# Exploring a nanobody interface through mutations

Our target is a bacterial carrier domain-containing protein.

Target sequence: MSEKIFVPPHTETEQILVRLWQELLDRDRISIEDNFFELGGDSLLAIQLTTKIKNTFQIELPIEKLLQATTITKLAEAIEEIIFAEIAALDEAEAEQLSQSNGF

Starting nanobody, numbered sequentially along the chain: QVQLVESGGGLVQAEGSLRLSCLVSGDNFDALSLGWYRQAPGKQREFVARIVLLDSIKYADSVRGRFTISKDNSKKTLYLQMGSLQPEDTAVYYCRLLQRPGYWGQGTQVTVSS

The predicted pose of the binder on its target:
Amino acid sequence: MSEKIFVPPHTETEQILVRLWQELLDRDRISIEDNFFELGGDSLLAIQLTTKIKNTFQIELPIEKLLQATTITKLAEAIEEIIFAEIAALDEAEAEQLSQSNGF
Amino acid sequence: QVQLVESGGGLVQAEGSLRLSCLVSGDNFDALSLGWYRQAPGKQREFVARIVLLDSIKYADSVRGRFTISKDNSKKTLYLQMGSLQPEDTAVYYCRLLQRPGYWGQGTQVTVSS
């Protein structure tokens, strides 16, 4: 059947995740379409990856989301979604605070 | 552990320019979402500019076109290039890690004289 194509990282989030997976899985060559568990990942390594992501991106990533996002492509998308949701919440809070100041 | 240290403030005449720096200690600077806020005397701290990750940038309406935010990943530094400065830009300017509430630098004073 067709051979799996190597896909290099396209975004900075993907580049960072490639480095995290290289360190965690002890591999030099990581395609952003590679499956974490097919590369030798397991439940313990998945938990360690959530800790690395928390410290690296300053987010809380539930283990359940990581287990559903088995490629770097999917994982990067999930991480960015969380970040932009947090920023949207910050924008809403700042707009509320400004409204209260102006309205007395 | 991330630490934020602002510098580059000072006294400048109206229409002048100033560049603020925020040195960010810690790992993974390029993964951080960072911003600038300011607080004028007697006012609440207000948003100035932010950059989310590398390229999602937003400015407050009052500074758009005059201020430019940027990141230099090699120097782990966030910048705010301020041009066409006016007396109403006088404030203490703070660097902020956006994903961590209450996570601010100590601030740097900018004073714009007429």
């Amino acid at each position: 059947m067709s051979e799996k194509i190597f896909v290099p990282p396209h975004t900075e989030t993907e580049q960072i995740l490639v480095r995290l997976w290289q360190e965690l899985l002890d591999r030099d060559r990581i395609s952003i379409e590679d499956n974490f568990f097919e590369l030798g990942g397991d439940s313990l390594l998945a938990i360690q990856l959530t800790t690395k992501i928390k410290n690296t991106f300053q987010i809380e990533l539930p283990i359940e989301k990581l287990l559903q996002a088995t490629t770097i492509t999917k994982l990067a998308e999930a991480i960015e979604e969380i970040i932009f949701a947090e920023i949207a919440a910050l924008d809403e809070a700042e707009a509320e605070q400004l409204s209260q100041s102006n309205g007395f | 552990q991330v630490q934020l240290v602002e510098s580059g403030g000072g006294l400048v005449q109206a229409e002048g320019s100033l560049r603020l720096s925020c040195l960010v200690s810690g790992d993974n600077f390029d993964a951080l979402s960072l911003g600038w806020y300011r607080q004028a005397p007697g006012k609440q701290r207000e948003f100035v500019a932010r950059i989310v990750l590398l390229d999602s940038i937003k400015y407050a309406d009052s500074v758009r076109g005059r201020f430019t935010i940027s990141k230099d990943n090699s120097k782990k530094t966030l910048y705010l290039q301020m041009g066409s400065l006016q007396p109403e830009d006088t404030a203490v300017y703070y660097c902020r890690l956006l994903q961590r509430p209450g996570y601010w630098g100590q601030g740097t004073q900018v004073t714009v004289s007429s």

Every structure and binding effect here is computed, and none has been measured in an experiment.

## 1. R96I

We begin in the nanobody's CDR3, where Arg96 rests against the target's Leu90 and forms a salt bridge with Glu94. Isoleucine brings a predicted loss. It holds no lasting contact with the target, probably because it lacks arginine's reach and charge.

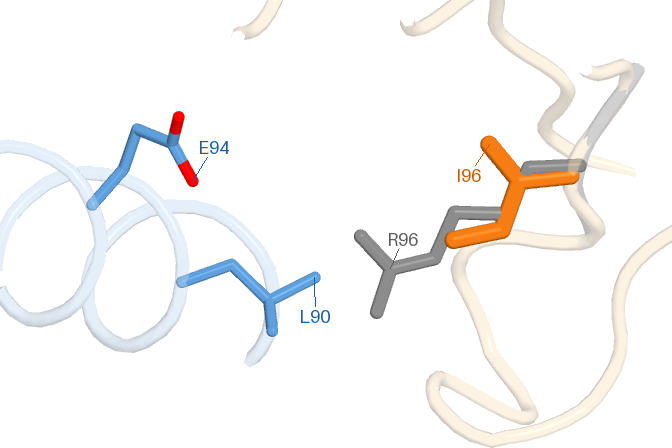
R96I beside target Leu90 and Glu94, with the old side chain gray, the new one orange and target residues blue. Each close-up shows one of several predicted models, with close polar atoms joined by dashes; a bond that most other predictions lack is treated as absent in the text.

## 2. R96W

Now tryptophan replaces that same arginine beside Leu90 and Glu94. Again we see a predicted loss, and the nanobody's placement becomes uncertain. Bulk alone seems a poor substitute for a flexible, charged side chain.

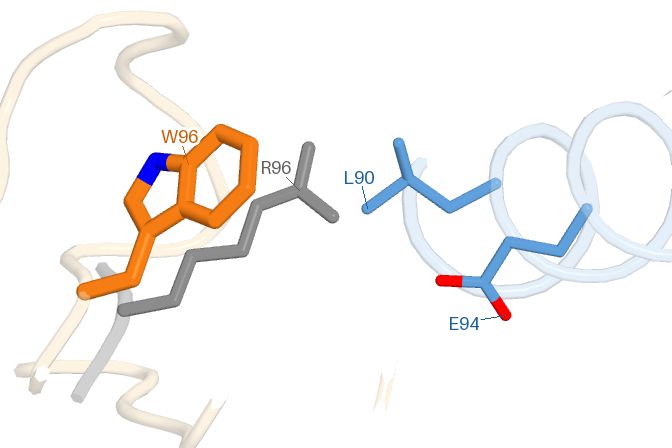
R96W with target Leu90 and Glu94.

## 3. R50K

In CDR2, Arg50 lies along the target's Ile87 and pairs with Asp91. Lysine keeps the positive charge, and the result is a predicted loss. No reliable binding arrangement emerges, so we can only suspect that arginine's broad guanidinium group matters as well as its charge.

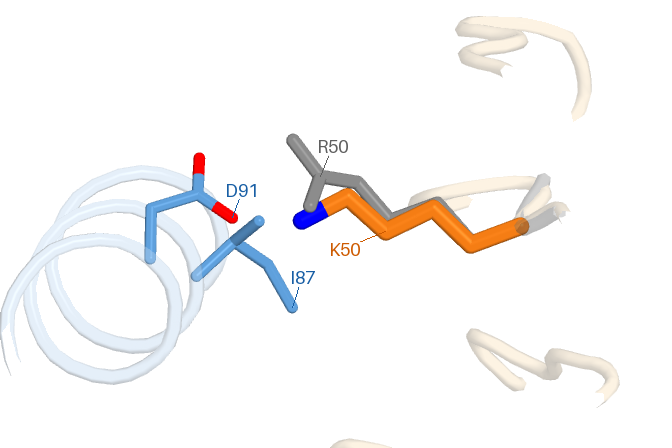
R50K laid onto the earlier design's pose, with target Ile87 and Asp91.

## 4. L54I

Leu54, also in CDR2, touches the target's Glu12. Swapping it for its isomer leaves predicted binding about the same. Isoleucine makes the same contact, suggesting that branching matters little here.

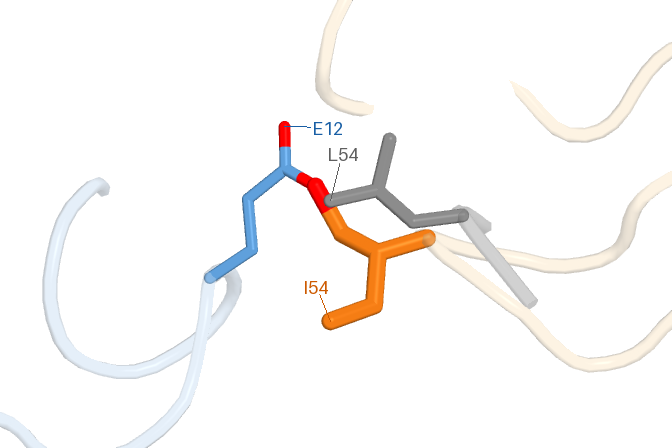
L54I with target Glu12.

## 5. L54I + S56G + Q99G

This variant repeats the mutation beside Glu12 and adds two glycines. One replaces CDR2's Ser56, which touches the target's Phe84. The other replaces CDR3's Gln99, which hydrogen-bonds to the Phe57 backbone and leans on Gln58.

The combination gives a predicted loss, with no dependable placement. Since L54I alone is neutral, suspicion falls on the glycines, which remove side chains and may loosen the loops.

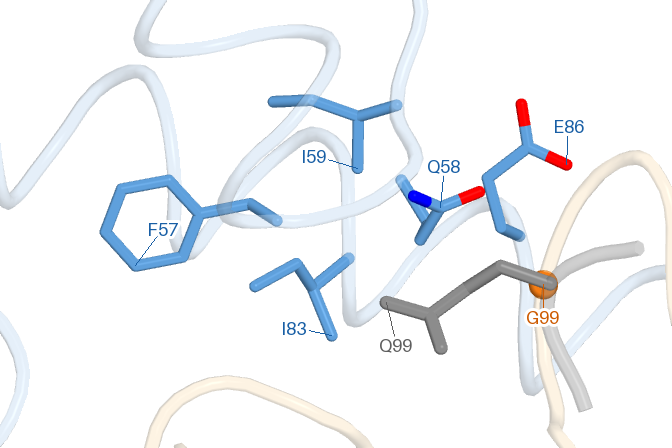
Q99G with target Phe57, Gln58, Ile59, Ile83 and Glu86.

## 6. D30G + V52T + Q99N

CDR1's Asp30 sits near the target's like-charged Glu12, CDR2's Val52 touches Phe84 and Ile87, and Gln99 bonds to the Phe57 backbone. Changing all three produces a predicted loss.

Gly30 only grazes the target, Thr52 keeps just Ile87, and the shorter Asn99 gives up the hydrogen bond. That bond may outweigh any relief from charge repulsion, but we cannot separate the mutations.

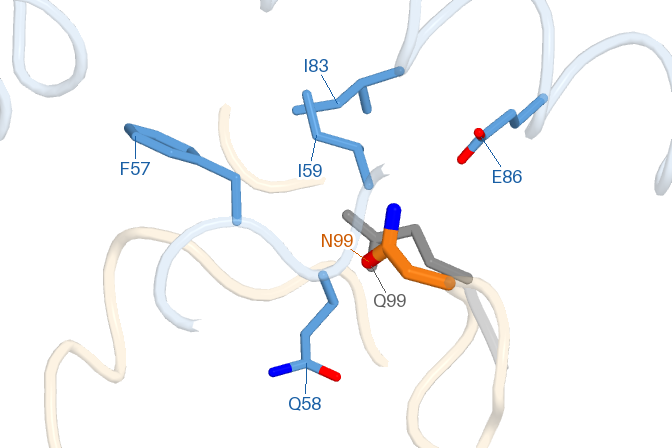
Q99N with target Phe57, Gln58, Ile59, Ile83 and Glu86.

## 7. D30E + L53M + S56A

Here we change Asp30 near the target's Glu12, CDR2's Leu53 against Glu80 and Ile83, and Ser56 against Phe84. Predicted binding hardly moves.

Glu30 reaches Ile16 and forms a salt bridge with Arg19, though it remains near Glu12. Met53 keeps only Ile83, and Ala56 still meets Phe84. Small effects may cancel, and the starting nanobody remains the best design so far.

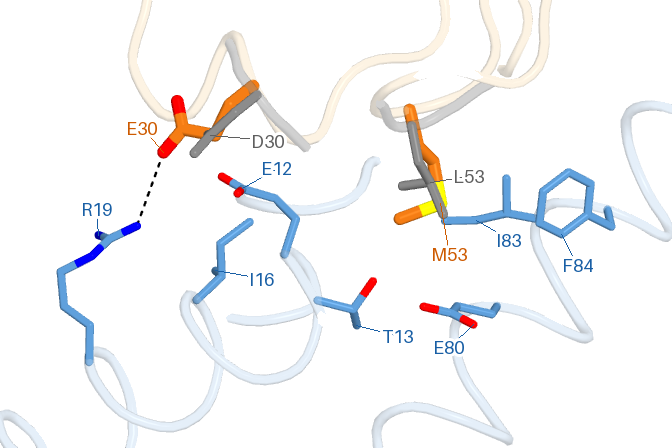
L53M and D30E with target residues including Glu12, Ile16, Arg19, Glu80 and Ile83.

## 8. R50L

Back to Arg50, with its contact to the target's Ile87 and salt bridge to Asp91. Leucine causes a large predicted loss and leaves the docking uncertain. It could in principle suit Ile87, but offers Asp91 no partner.

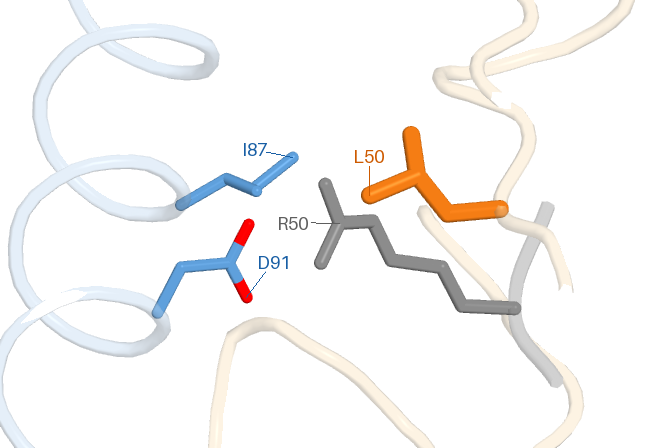
R50L with target Ile87 and Asp91.

## 9. R50I

What about isoleucine in place of that arginine, beside Ile87 and Asp91? This too is a large predicted loss, again without a trustworthy placement. Both hydrophobic replacements fare worse than lysine, suggesting that charge matters and arginine presents it best.

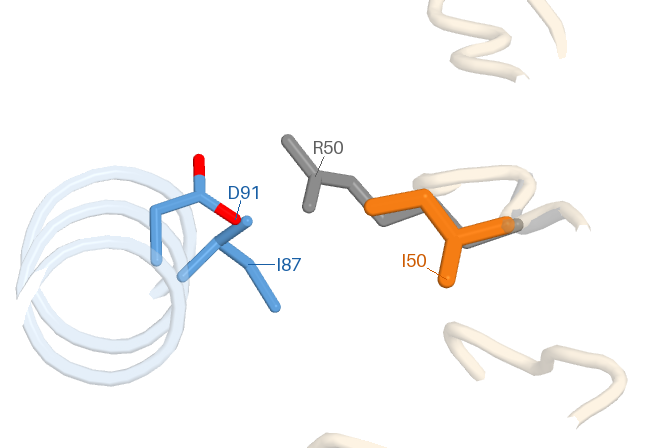
R50I laid onto the earlier design's pose, with target Ile87 and Asp91.

## 10. L53I

Leu53 sits against the target's Glu80 and Ile83, and now it alone becomes isoleucine. We get a predicted gain, making this the best design so far.

Ile53 keeps both contacts and adds Phe84, while neighboring Leu54 trades Glu12 for Thr11, Glu80 and Phe84. Branching nearer the backbone probably seats the loop more snugly on this helix.

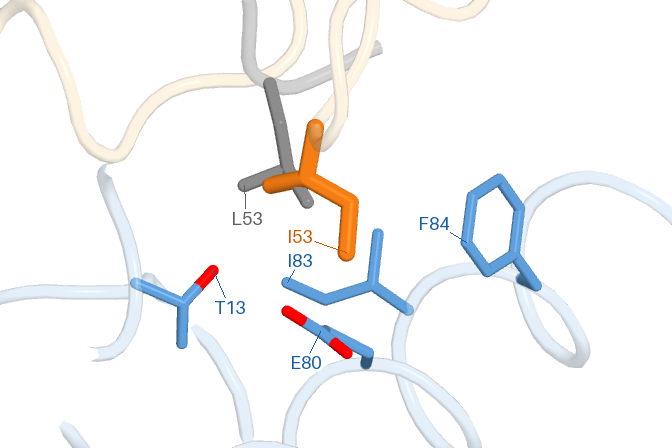
L53I with target Thr13, Glu80, Ile83 and Phe84.

## 11. L98V

With Ile53 in place, we turn to CDR3's Leu98, which spans the target's Ile87 and Leu90. Valine brings a predicted loss. It reaches only Ile87, and the nanobody's Gln99 slips off Gln58. This hydrophobic patch seems to need the longer side chain.

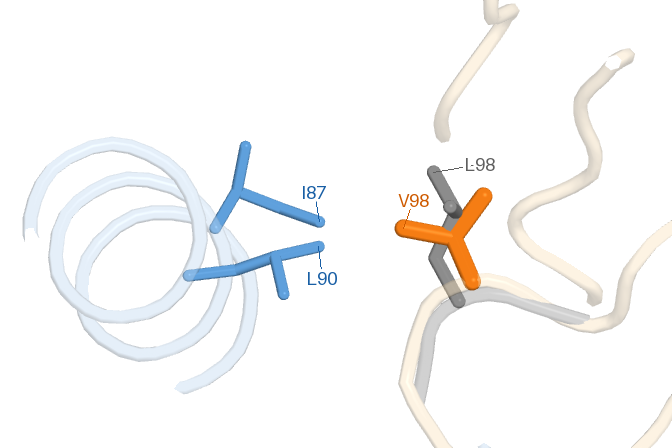
L98V with target Ile87 and Leu90.

## 12. N28Y + S56E + R100G

CDR1's Asn28 touches the target's Thr56 and hydrogen-bonds to the backbone of Asn55 and Thr56. Ser56 meets Phe84, and CDR3's Arg100 hydrogen-bonds to Gln58. Together, the mutations yield a predicted gain, and we carry all three forward.

Tyr28 covers Ile16, Leu20 and Thr56, while Glu56 stays on Phe84. The Gly100 backbone bonds to Glu86 and the Gln58 backbone. Added hydrophobic cover and a closer CDR3 approach may both help, though neither is isolated. Notice that Arg96 loses its salt bridge to Glu94, so that pairing appears dispensable in this setting.

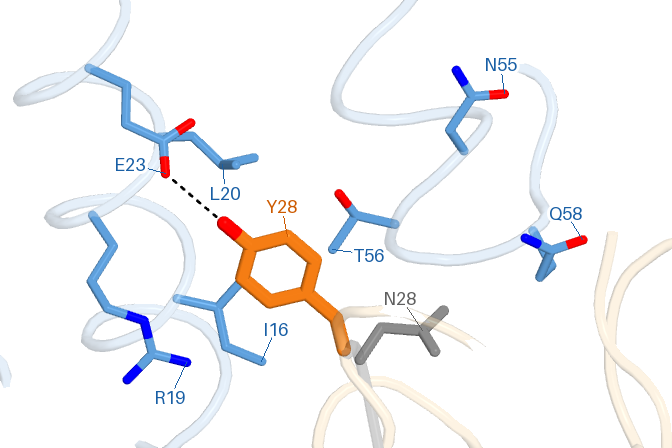
N28Y with target residues including Ile16, Leu20, Asn55 and Thr56.

## 13. V52A

Val52 lies against the target's Phe84 and Ile87. Trimming it to alanine gives a predicted gain, and this becomes the best design so far.

Ala52 only brushes those residues, but over in CDR3, Gln99 picks up Ile59 and Pro101 picks up Gln58. Perhaps less bulk lets the nanobody settle better; the local contacts alone don't explain it.

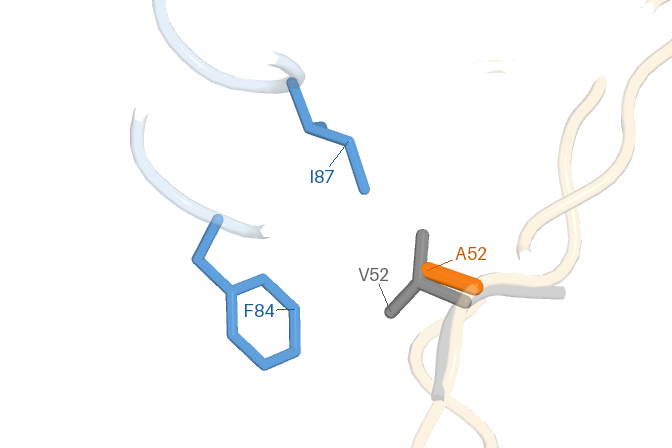
V52A with target Phe84 and Ile87.

## 14. L32H

CDR1's Leu32 makes only glancing contact with the target's Thr56, Phe57 and Gln58. With histidine, the outcome is a predicted loss.

His32 skims Thr56 alone. The nanobody's Val2 and Pro101 leave Gln58, although Tyr103 arrives there, and Gln99 leaves Ile59. Leucine may therefore help by supporting the surrounding loops.

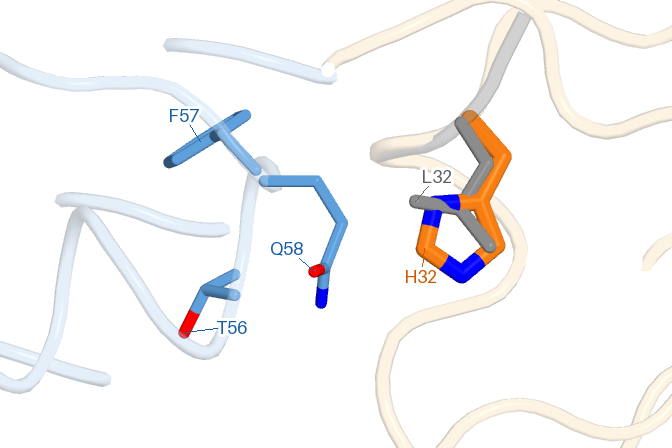
L32H with target Thr56, Phe57 and Gln58.

## 15. L54R

By now Leu54 touches the target's Thr11, Glu80 and Phe84. Arginine makes essentially no predicted difference, so we keep leucine.

Arg54 retains Thr11 and Phe84 and forms a salt bridge with Glu80, while the nanobody's Glu56 loses Phe84. The new ion pair may merely offset lost packing and the cost of shedding water.

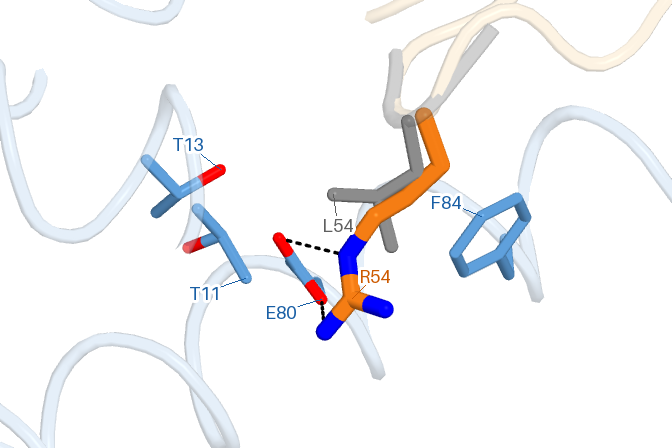
L54R with target Thr11, Thr13, Glu80 and Phe84.

## 16. Y28F + A31V + L32M

These mutations all fall in CDR1. Tyr28 covers the target's Ile16, Leu20 and Thr56, Ala31 nestles against Thr56 and Phe57, and Leu32 lightly touches Thr56 through Gln58. A large predicted loss follows.

Phe28 drops Leu20, Val31 trades Thr56 for Glu12 and Ile16, and Met32 finds no stable partner. The loop may be displaced, but we can't assign that to one mutation.

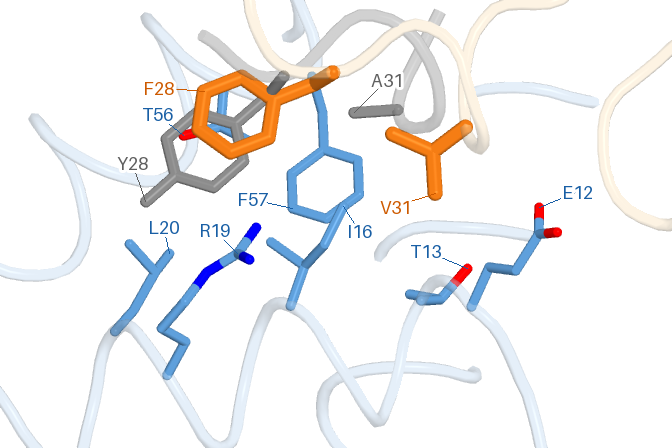
A31V and Y28F with target residues including Glu12, Ile16, Leu20, Thr56 and Phe57.

## 17. A31L

Now only Ala31, against the target's Thr56 and Phe57, changes. Leucine there produces a large predicted loss.

Like valine, it keeps Phe57 and trades Thr56 for Glu12 and Ile16. Elsewhere, the nanobody's Leu54, Glu56 and Gln99 each lose contact with a partner. The likely explanation is that a larger side chain wedges the surfaces apart.

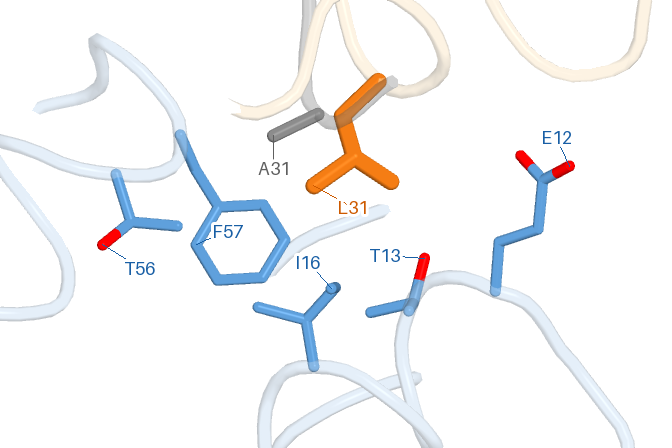
A31L with target Glu12, Thr13, Ile16, Thr56 and Phe57.

## What this target wants from a binder

The best design overall is variant 13, carrying N28Y + V52A + L53I + S56E + R100G. It shows a large predicted gain over the start, and its interface is modelled with confidence.

Final nanobody: QVQLVESGGGLVQAEGSLRLSCLVSGDYFDALSLGWYRQAPGKQREFVARIAILDEIKYADSVRGRFTISKDNSKKTLYLQMGSLQPEDTAVYYCRLLQGPGYWGQGTQVTVSS

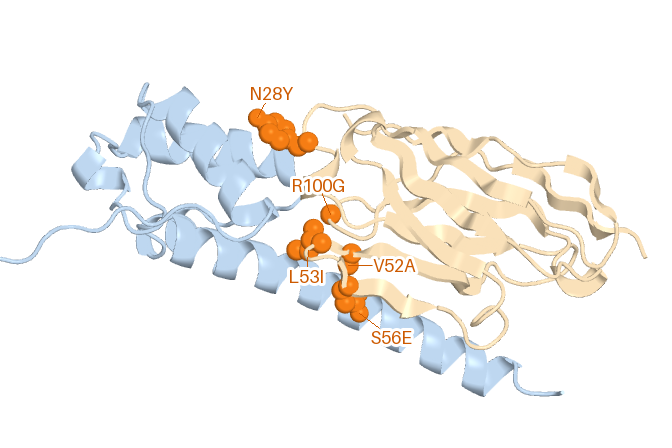
The final complex, with the target pale blue, the nanobody pale orange and side chains that differ from the start as orange spheres.

The predictions favor close hydrophobic cover of the target's helices: the nanobody's Ile53 against Ile83 and Phe84, and Leu98 reaching Leu90. They strongly favor Arg50, paired with the target's Asp91. Arg96 also beats both replacements tried, although its salt bridge does not persist.

Tyr28 over the target's Ile16 and Leu20, and backbone hydrogen bonds from Gln99 and Gly100 around Phe57 and Gln58, also feature in the favored interface, though these positions were only changed in combinations. Nanobody position 54 is tolerant, accepting leucine, isoleucine or arginine.

Finally, the predictions favor small alanines at nanobody positions 31 and 52, and leucine at 32. They argue against crowding position 31, shortening Leu98 or stripping the charge from position 50.